# Binding a polar loop on a SnoaL-like protein

A surface made mostly of loops, with exposed backbone groups and acidic side chains, is already well served by water. A binder must replace the hydrogen bonds it displaces and find enough nonpolar surface to bury. That was the problem this site posed for a nanobody directed at a SnoaL-like domain-containing protein from Actinomycetes.

Target sequence: MGTFMTDTDTAADSAVRSGSPDSAVDRVADFYGAYVDAVSDGTDDLGTELRAHYLTEDFRQRLAAWEEANHADGVLRAQDVPTRWEVRYHDSGAGHLFTTVTLTWGTGPDAGHTRLAVQSDLGTKLISDIEEG

Starting nanobody: QVQLVESGGGLVQAGGSLRLSCAASGFTWLYLSMGWYRQAPGKQRELVAAISGLGYTNYADFVKGRFTISRGNAKNTVYLQMNSLSVEDTAVYYCATESVPYPGLYEFDYWGQGTQVTVSS

Modelled complex:
């Protein structure tokens, strides 16, 4: 009666993605993940409904004005769909959360990156501003 | 391997219409920016219309509302609907696409073989 140990599959950890609805950082990530997926399919109402769910009304109005002036998507600050997104905690204070959203353009060693400074209201967990930076 | 295949060119009388199609394959990302350029004999290649990955469109001034660029569903396919054609629209029309998405101006890297459009008076 021997004993043996098998190194069983560890791939499950690399496949896991999780978050919390109580985390304002996770809500920024949920928004960008869903938004990028929705707009990458072309046209539909889902991108608009995601803005309504995750963004403050005041910011949605400022976003629309920016988009009219700049002829681009104000959430992405671009005319194209990024290939990746990353949300990183930056700072918090005075009732706000600040995160950095990094967008990747293309793939491989020539991929470009842009960064967005995202402000969220801690009380509501809604996104209240997006700026380049 | 990236491939762009144009179709829909041909001979048409002035005032007529044609619809060009371009299908792109060999890309790992859907909804790349795509565009149509044209080149008449003895002239430089010029932009006709472009559509971004998010669907923002740009047209050359000479289009004057006569042409419409659009994107097909689910595939990297674009169309150019050309109405009210005139003899000055006679050219080889090329489909083009970018190698990577970019948030700014179009820089197209890949080109099709072209499709001839000939407008007779």
């Amino acid at each position: 009666m021997g004993t043996f140990m098998t190194d069983t599959d560890t791939a499950a950890d690399s496949a896991v993605r999780s978050g919390s609805p109580d985390s304002a950082v996770d809500r920024v990530a949920d928004f960008y993940g869903a938004y990028v997926d929705a707009v990458s399919d072309g046209t539909d109402d889902l991108g608009t409904e995601l803005r309504a769910h995750y963004l403050t009304e005041d910011f949605r109005q400022r976003l629309a004005a920016w988009e009219e002036a700049n002829h681009a998507d104000g959430v992405l600050r671009a005319q194209d769909v990024p290939t990746r997104w990353e949300v990183r905690y930056h700072d918090s204070g005075a009732g706000h959360l600040f995160t950095t959203v990094t967008l990747t353009w293309g793939t491989g060693p020539d991929a470009g990156h842009t960064r967005l400074a995202v402000q969220s209201d801690l009380g509501t967990k809604l996104i209240s501003d997006i700026e380049e930076g | 391997q990236v491939q762009l295949v144009e179709s829909g060119g041909g001979l048409v009388q002035a005032g007529g219409s044609l619809r060009l199609s371009c299908a792109a394959s060999g890309f790992t990302w859907l909804y790349l920016s795509m565009g149509w350029y044209r080149q008449a004999p003895g002239k430089q290649r010029e932009l006709v219309a472009a559509i971004s990955g998010l669907g923002y469109t740009n047209y050359a001034d000479f289009v004057k509302g006569r042409f419409t660029i659009s994107r097909g569903n689910a595939k990297n396919t674009v169309y150019l609907q050309m109405n009210s054609l005139s003899v000055e629209d006679t050219a080889v029309y090329y489909c083009a696409t970018e190698s990577v998405p970019y948030p700014g101006l179009y820089e197209f890297d890949y080109w099709g073989q072209g499709t001839q459009v000939t407008v007779s008076s």

All structures and binding outcomes here came from computation rather than measurement. Residues are numbered sequentially along each chain, not by an antibody scheme. Each variant was compared with the baseline, the best design up to that point.

## 1. Y56K/Y102W/Y106F

Y56K/Y102W/Y106F was expected to weaken binding greatly. Binder Y56, in CDR2, had rested against target H71, A72, D73 and Q79, hydrogen-bonding to the backbone of A72 and D73. In CDR3, the Y102 backbone had bonded to target D80, while Y106 grazed Q79.

The variant could not be placed reliably. Losing the well-seated Y56 ring was a plausible cause, but the replacements were not separated. The start remained the baseline.

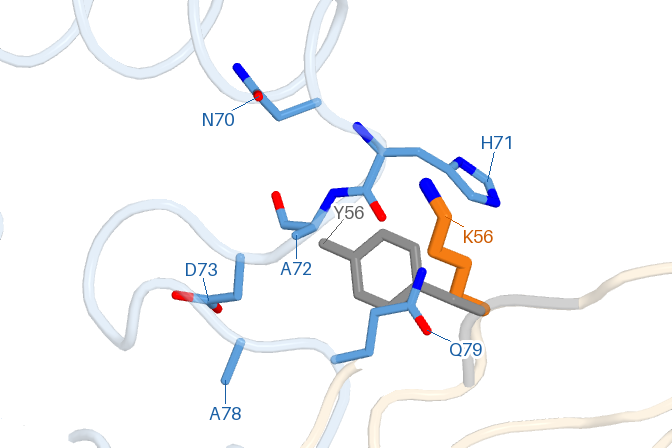
Y56K overlaid on the earlier pose near target H71, A72, D73 and Q79, with the old side chain gray, the new one orange and target residues blue. Throughout, dashed lines are the polar contacts of just the one model drawn; some don't hold up in repeat predictions, and the text doesn't count them.

## 2. T28V/S33F/G104E

Owing to T28V/S33F/G104E, the modelled complex weakened sharply. In CDR1, binder S33 had hydrogen-bonded to target D80, while T28 had no lasting contact. G104, in CDR3, had only brushed target Q79.

No dependable pose emerged, and the variant was dropped. Phenylalanine removed a hydroxyl and glutamate brought negative charge toward an acidic site, so either may have contributed.

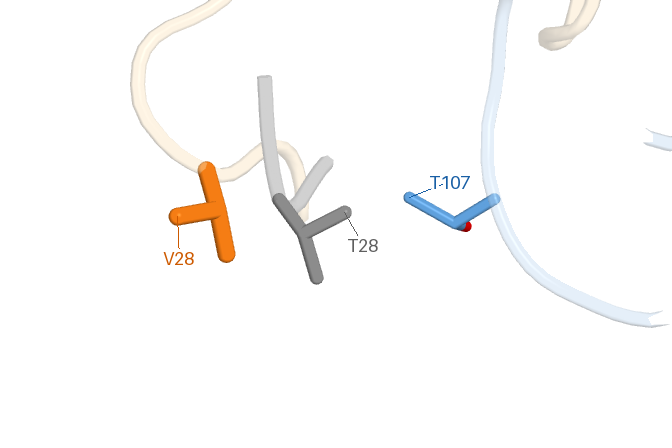
T28V overlaid on the earlier pose near target T107.

## 3. W29F/Y106G

W29F/Y106G on the binder moved predicted binding up against the baseline. In CDR1, W29 had leaned on target T83, whereas F29 met both T83 and T107. Glycine at binder position 106 gave up only a faint contact with target Q79.

The smaller ring may have fitted the threonines better, though this pair alone could not assign the credit. The variant became the baseline.

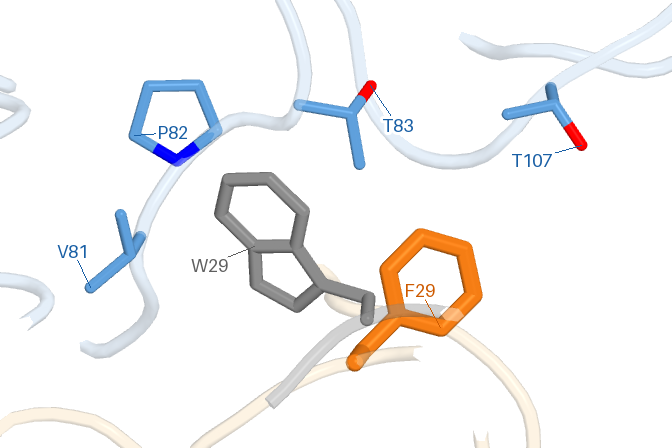
W29F beside target T83 and T107.

## 4. Y31L/T57S

Y31L/T57S in the binder was expected to leave affinity essentially intact. In CDR1, Y31 had covered target S40 and D41, and leucine retained only S40. In CDR2, serine preserved the hydrogen bond from position 57 to target H71, understandably for a bond made by the backbone. Binder P103 also gained contact with target T114.

Both positions appeared to tolerate a smaller side chain, but the baseline was unchanged.

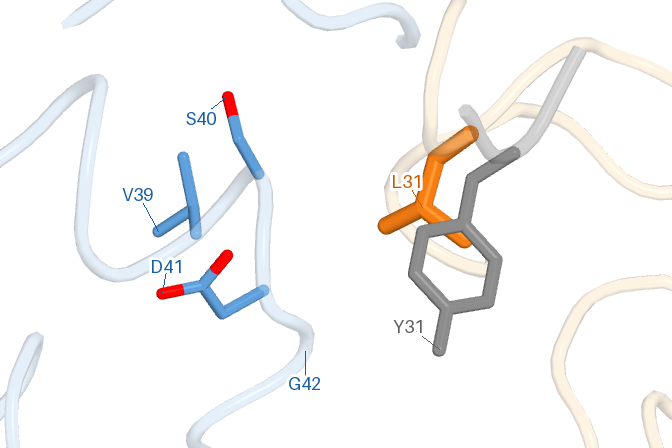
Y31L beside target S40 and D41.

## 5. Y31W/L54Q/P103E

Predicted affinity for the Y31W/L54Q/P103E variant fell steeply. Binder L54, in CDR2, had nestled among target V39, D73, Q79, D80 and V81. P103, in CDR3, had lain against target W105, and both residues had formed backbone hydrogen bonds with Q79. Binder Y31 had contacted target S40 and D41.

The new contacts could not be assigned with confidence. Polar groups probably suited the valines and tryptophan poorly, although the bulkier W31 could also have mattered. None of the replacements was kept.

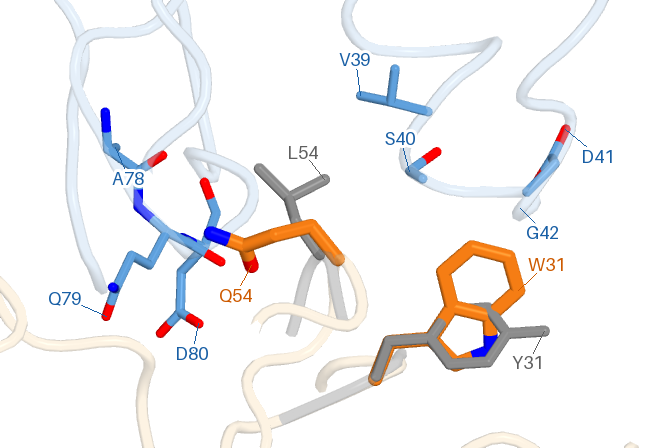
L54Q and Y31W overlaid on the earlier pose near target V39, S40, D41, Q79 and D80.

## 6. S33T

The prediction for S33T was simple: it bound far worse. Binder S33 had hydrogen-bonded to target D80, but the threonine variant had no reliable pose and was set aside.

Threonine retains the hydroxyl, so its added methyl group presumably crowded the site or turned that hydroxyl away. Even a conservative replacement can disturb a precise geometry.

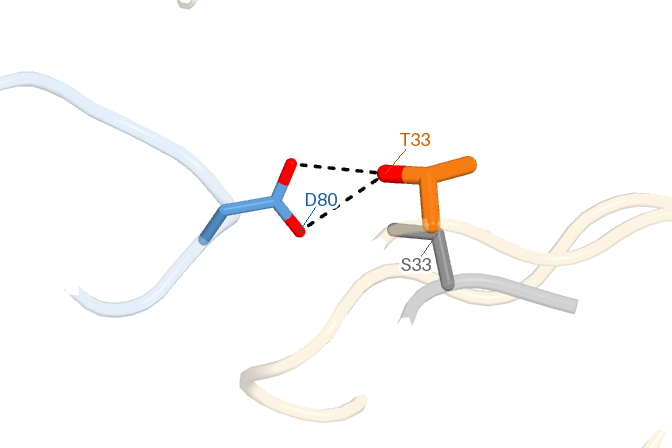
S33T beside target D80.

## 7. P103I

P103I was expected to weaken binding. Isoleucine preserved both the backbone bond to target Q79 and the contact with W105, so the contacts did not explain the loss. Proline's ring may have helped hold CDR3 in shape, and it stayed in the baseline.

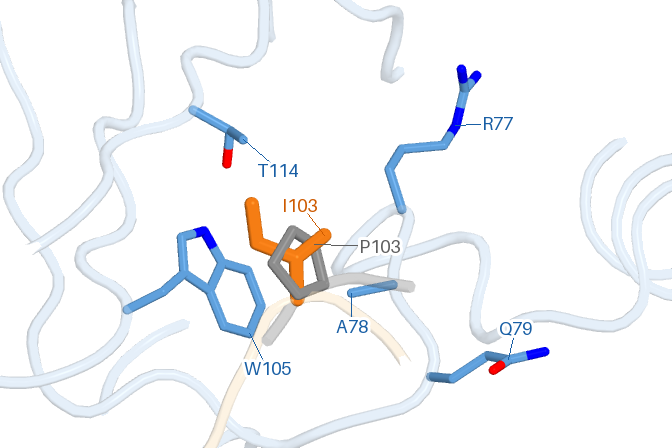
P103I beside target Q79, W105 and T114.

## 8. L54Y

With L54Y, the computed complex became much weaker. Leucine had fitted between target V39, V81 and the surrounding loop, whereas tyrosine left no trustworthy binding arrangement. Its long, rigid side chain was probably too large for that space. Leucine was retained.

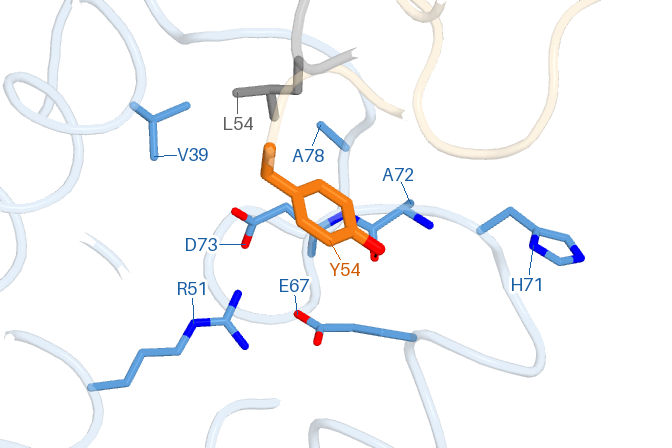
L54Y with target V39, H71, A72 and D73.

## 9. G104Q

G104Q on the binder put predicted binding above the baseline. Glutamine, like glycine, only skimmed target Q79, and binder F29 lost its contacts with target T83 and T107.

These contacts offered no explanation for the gain, though replacing glycine might have restrained CDR3. The replacement was carried forward.

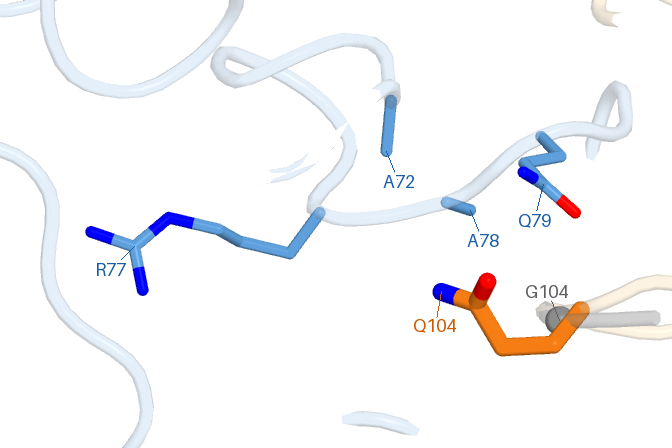
G104Q near target A78 and Q79.

## 10. S52R/P103D

S52R/P103D in the binder was expected to lower affinity greatly. In CDR2, S52 had touched target Q79 and hydrogen-bonded to its backbone. Arginine lost that bond but contacted Q79 and formed a salt bridge with D80. Binder D103 lost proline's backbone bond to target Q79 and its contact with W105.

Elsewhere, binder T57 released target H71, and P101 left target D80 and T83. Binder F29 and Y102 gained contacts with target T83 and W105, respectively. The new interactions, salt bridge included, apparently could not repay the disruption, and the baseline stood.

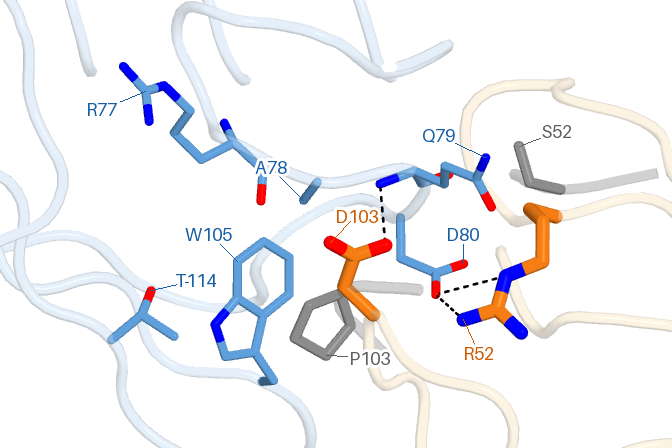
P103D and S52R beside target Q79, D80 and W105.

## 11. P103S

Predicted affinity for the P103S variant dropped sharply. Proline had engaged target Q79 and W105, but serine yielded no credible pose and was not kept. The milder loss with isoleucine suggested that binder position 103 benefited from nonpolar bulk as well as rigidity, and serine supplied neither.

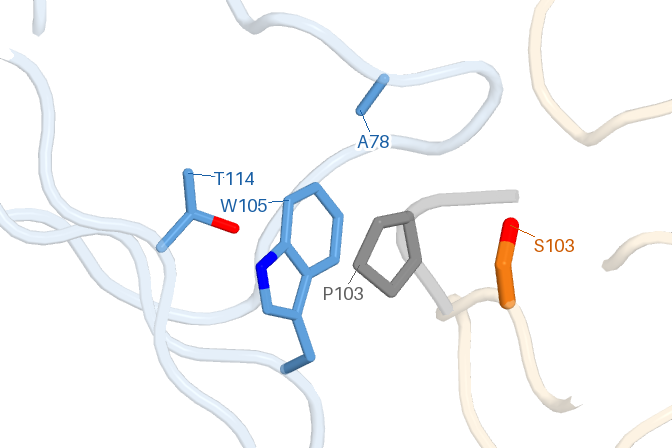
P103S overlaid on the earlier pose near target A78, W105 and T114.

## 12. F29W/Q104G

As for F29W/Q104G, it was predicted to bind worse. Binder W29 reached target T83 and T107, where the baseline's F29 had no persistent contact. Binder G104 lightly touched target D80 as well as Q79.

Undoing these earlier replacements thus added contacts, which left the loss unexplained. F29 and Q104 stayed.

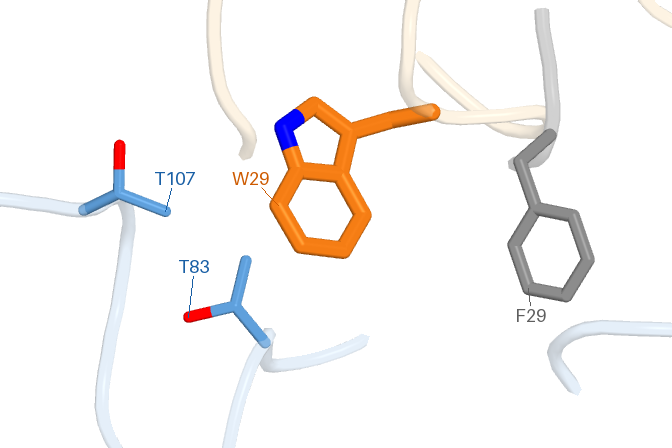
F29W beside target T83 and T107.

## 13. G53K/L54I

G53K/L54I was expected to reduce binding. In CDR2, the G53 backbone had bonded to target D80, whereas lysine instead touched target S40. Isoleucine stayed against target Q79, D80 and V81 but lost V39, D73 and the backbone bond to Q79.

Binder S52 shifted its packing from target Q79 to D80, and binder N58 gained a bond to Q79, while P101 and Y102 in CDR3 disengaged from D80. Added bulk or altered branching may have displaced the loops. The pair was discarded.

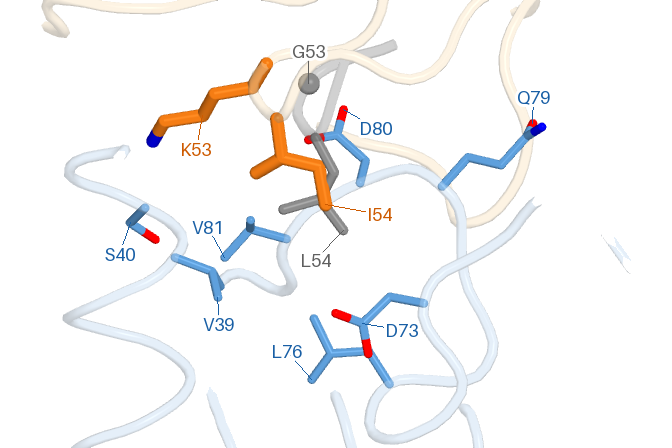
L54I and G53K among target V39, S40, Q79, D80 and V81.

## 14. F29W

Owing to F29W alone, the modelled complex weakened. Phenylalanine had lacked a stable contact and tryptophan merely grazed target T107, so the contacts revealed little. This variant nevertheless isolated a preference for phenylalanine, which remained in the baseline.

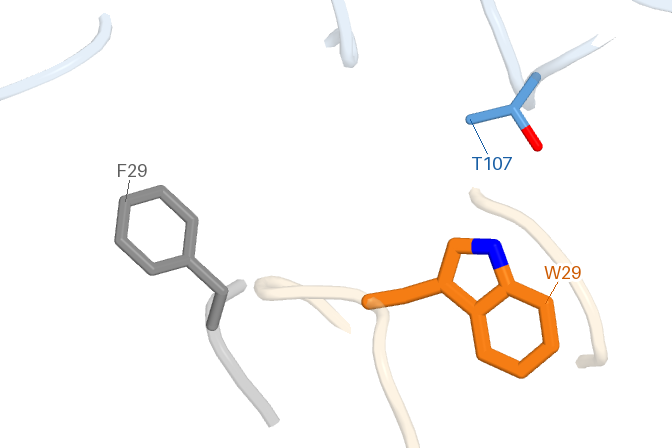
F29W near target T107, with the old binder overlaid on the new pose.

## 15. Y102S/L105G/G106Y

Y102S/L105G/G106Y on the binder lifted predicted binding far above the baseline. Within CDR3, S102 kept the backbone bond to target D80. G105 lost leucine's backbone bond to target Q79, but the restored Y106 lay against Q79 and hydrogen-bonded to it, where glycine had made no lasting contact. Binder F29 now met target T83, G106 and T107, while binder V100 left target G106.

Smaller neighbors may have let binder Y106 settle against the target, although no replacement was isolated. All three entered the baseline.

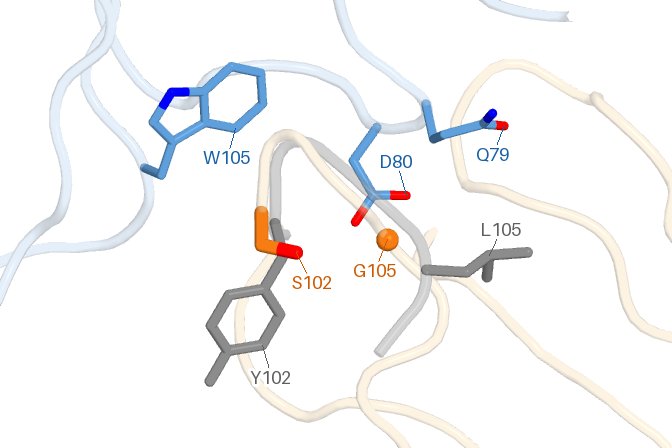
Y102S and L105G near target Q79, D80 and W105.

## 16. L54H

L54H in the binder was expected to lower affinity. Histidine kept the backbone bond to target Q79 and added a hydrogen bond to D73, but lost leucine's packing against L76 and Q79. Binder S52 and G53 also lost bonds to target Q79.

The new polar interaction seemed too little to offset a poorer fit, and leucine stayed.

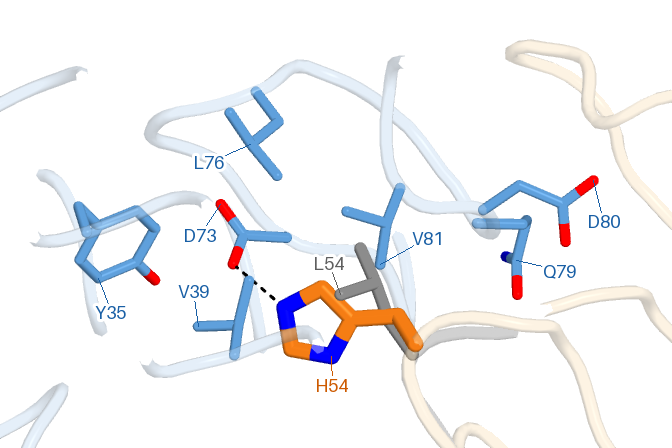
L54H among target V39, D73, L76, Q79 and V81.

## What the predictions favored

Variant 15 was the best overall, with predicted binding far better than the start. Its net replacements were W29F/Y102S/G104Q/L105G.

Final nanobody: QVQLVESGGGLVQAGGSLRLSCAASGFTFLYLSMGWYRQAPGKQRELVAAISGLGYTNYADFVKGRFTISRGNAKNTVYLQMNSLSVEDTAVYYCATESVPSPQGYEFDYWGQGTQVTVSS

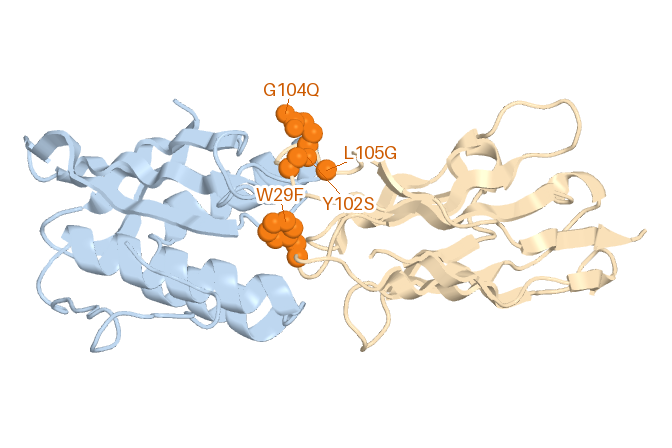
The final complex, with the target pale blue, the binder pale orange and side chains that differ from the start as orange spheres.

The modelled interface centered on target Q79 and D80. The predictions favored small residues around them: binder S33 and S52 offered hydroxyls, while G53 and S102 bonded through their backbones. Binder L54 supplied a compact nonpolar side chain between the target's valines, and P103 a rigid ring against target W105.

Aromatic residues surrounded this center, with binder Y56 along target H71 to D73, binder Y106 on target Q79, and phenylalanine preferred to tryptophan at binder position 29. In CDR3, Q104 was favored over glycine, and S102, G105 and Y106 were favored as a set. Binder positions 31 and 57 allowed some latitude.

The predictions argued against enlarging binder S33, placing polar rings at position 54 or replacing P103. Every variant that introduced a charged side chain also fared worse, though always alongside other replacements. Preserving the close fit around the target loop appeared to matter more than adding a hydrogen bond or salt bridge.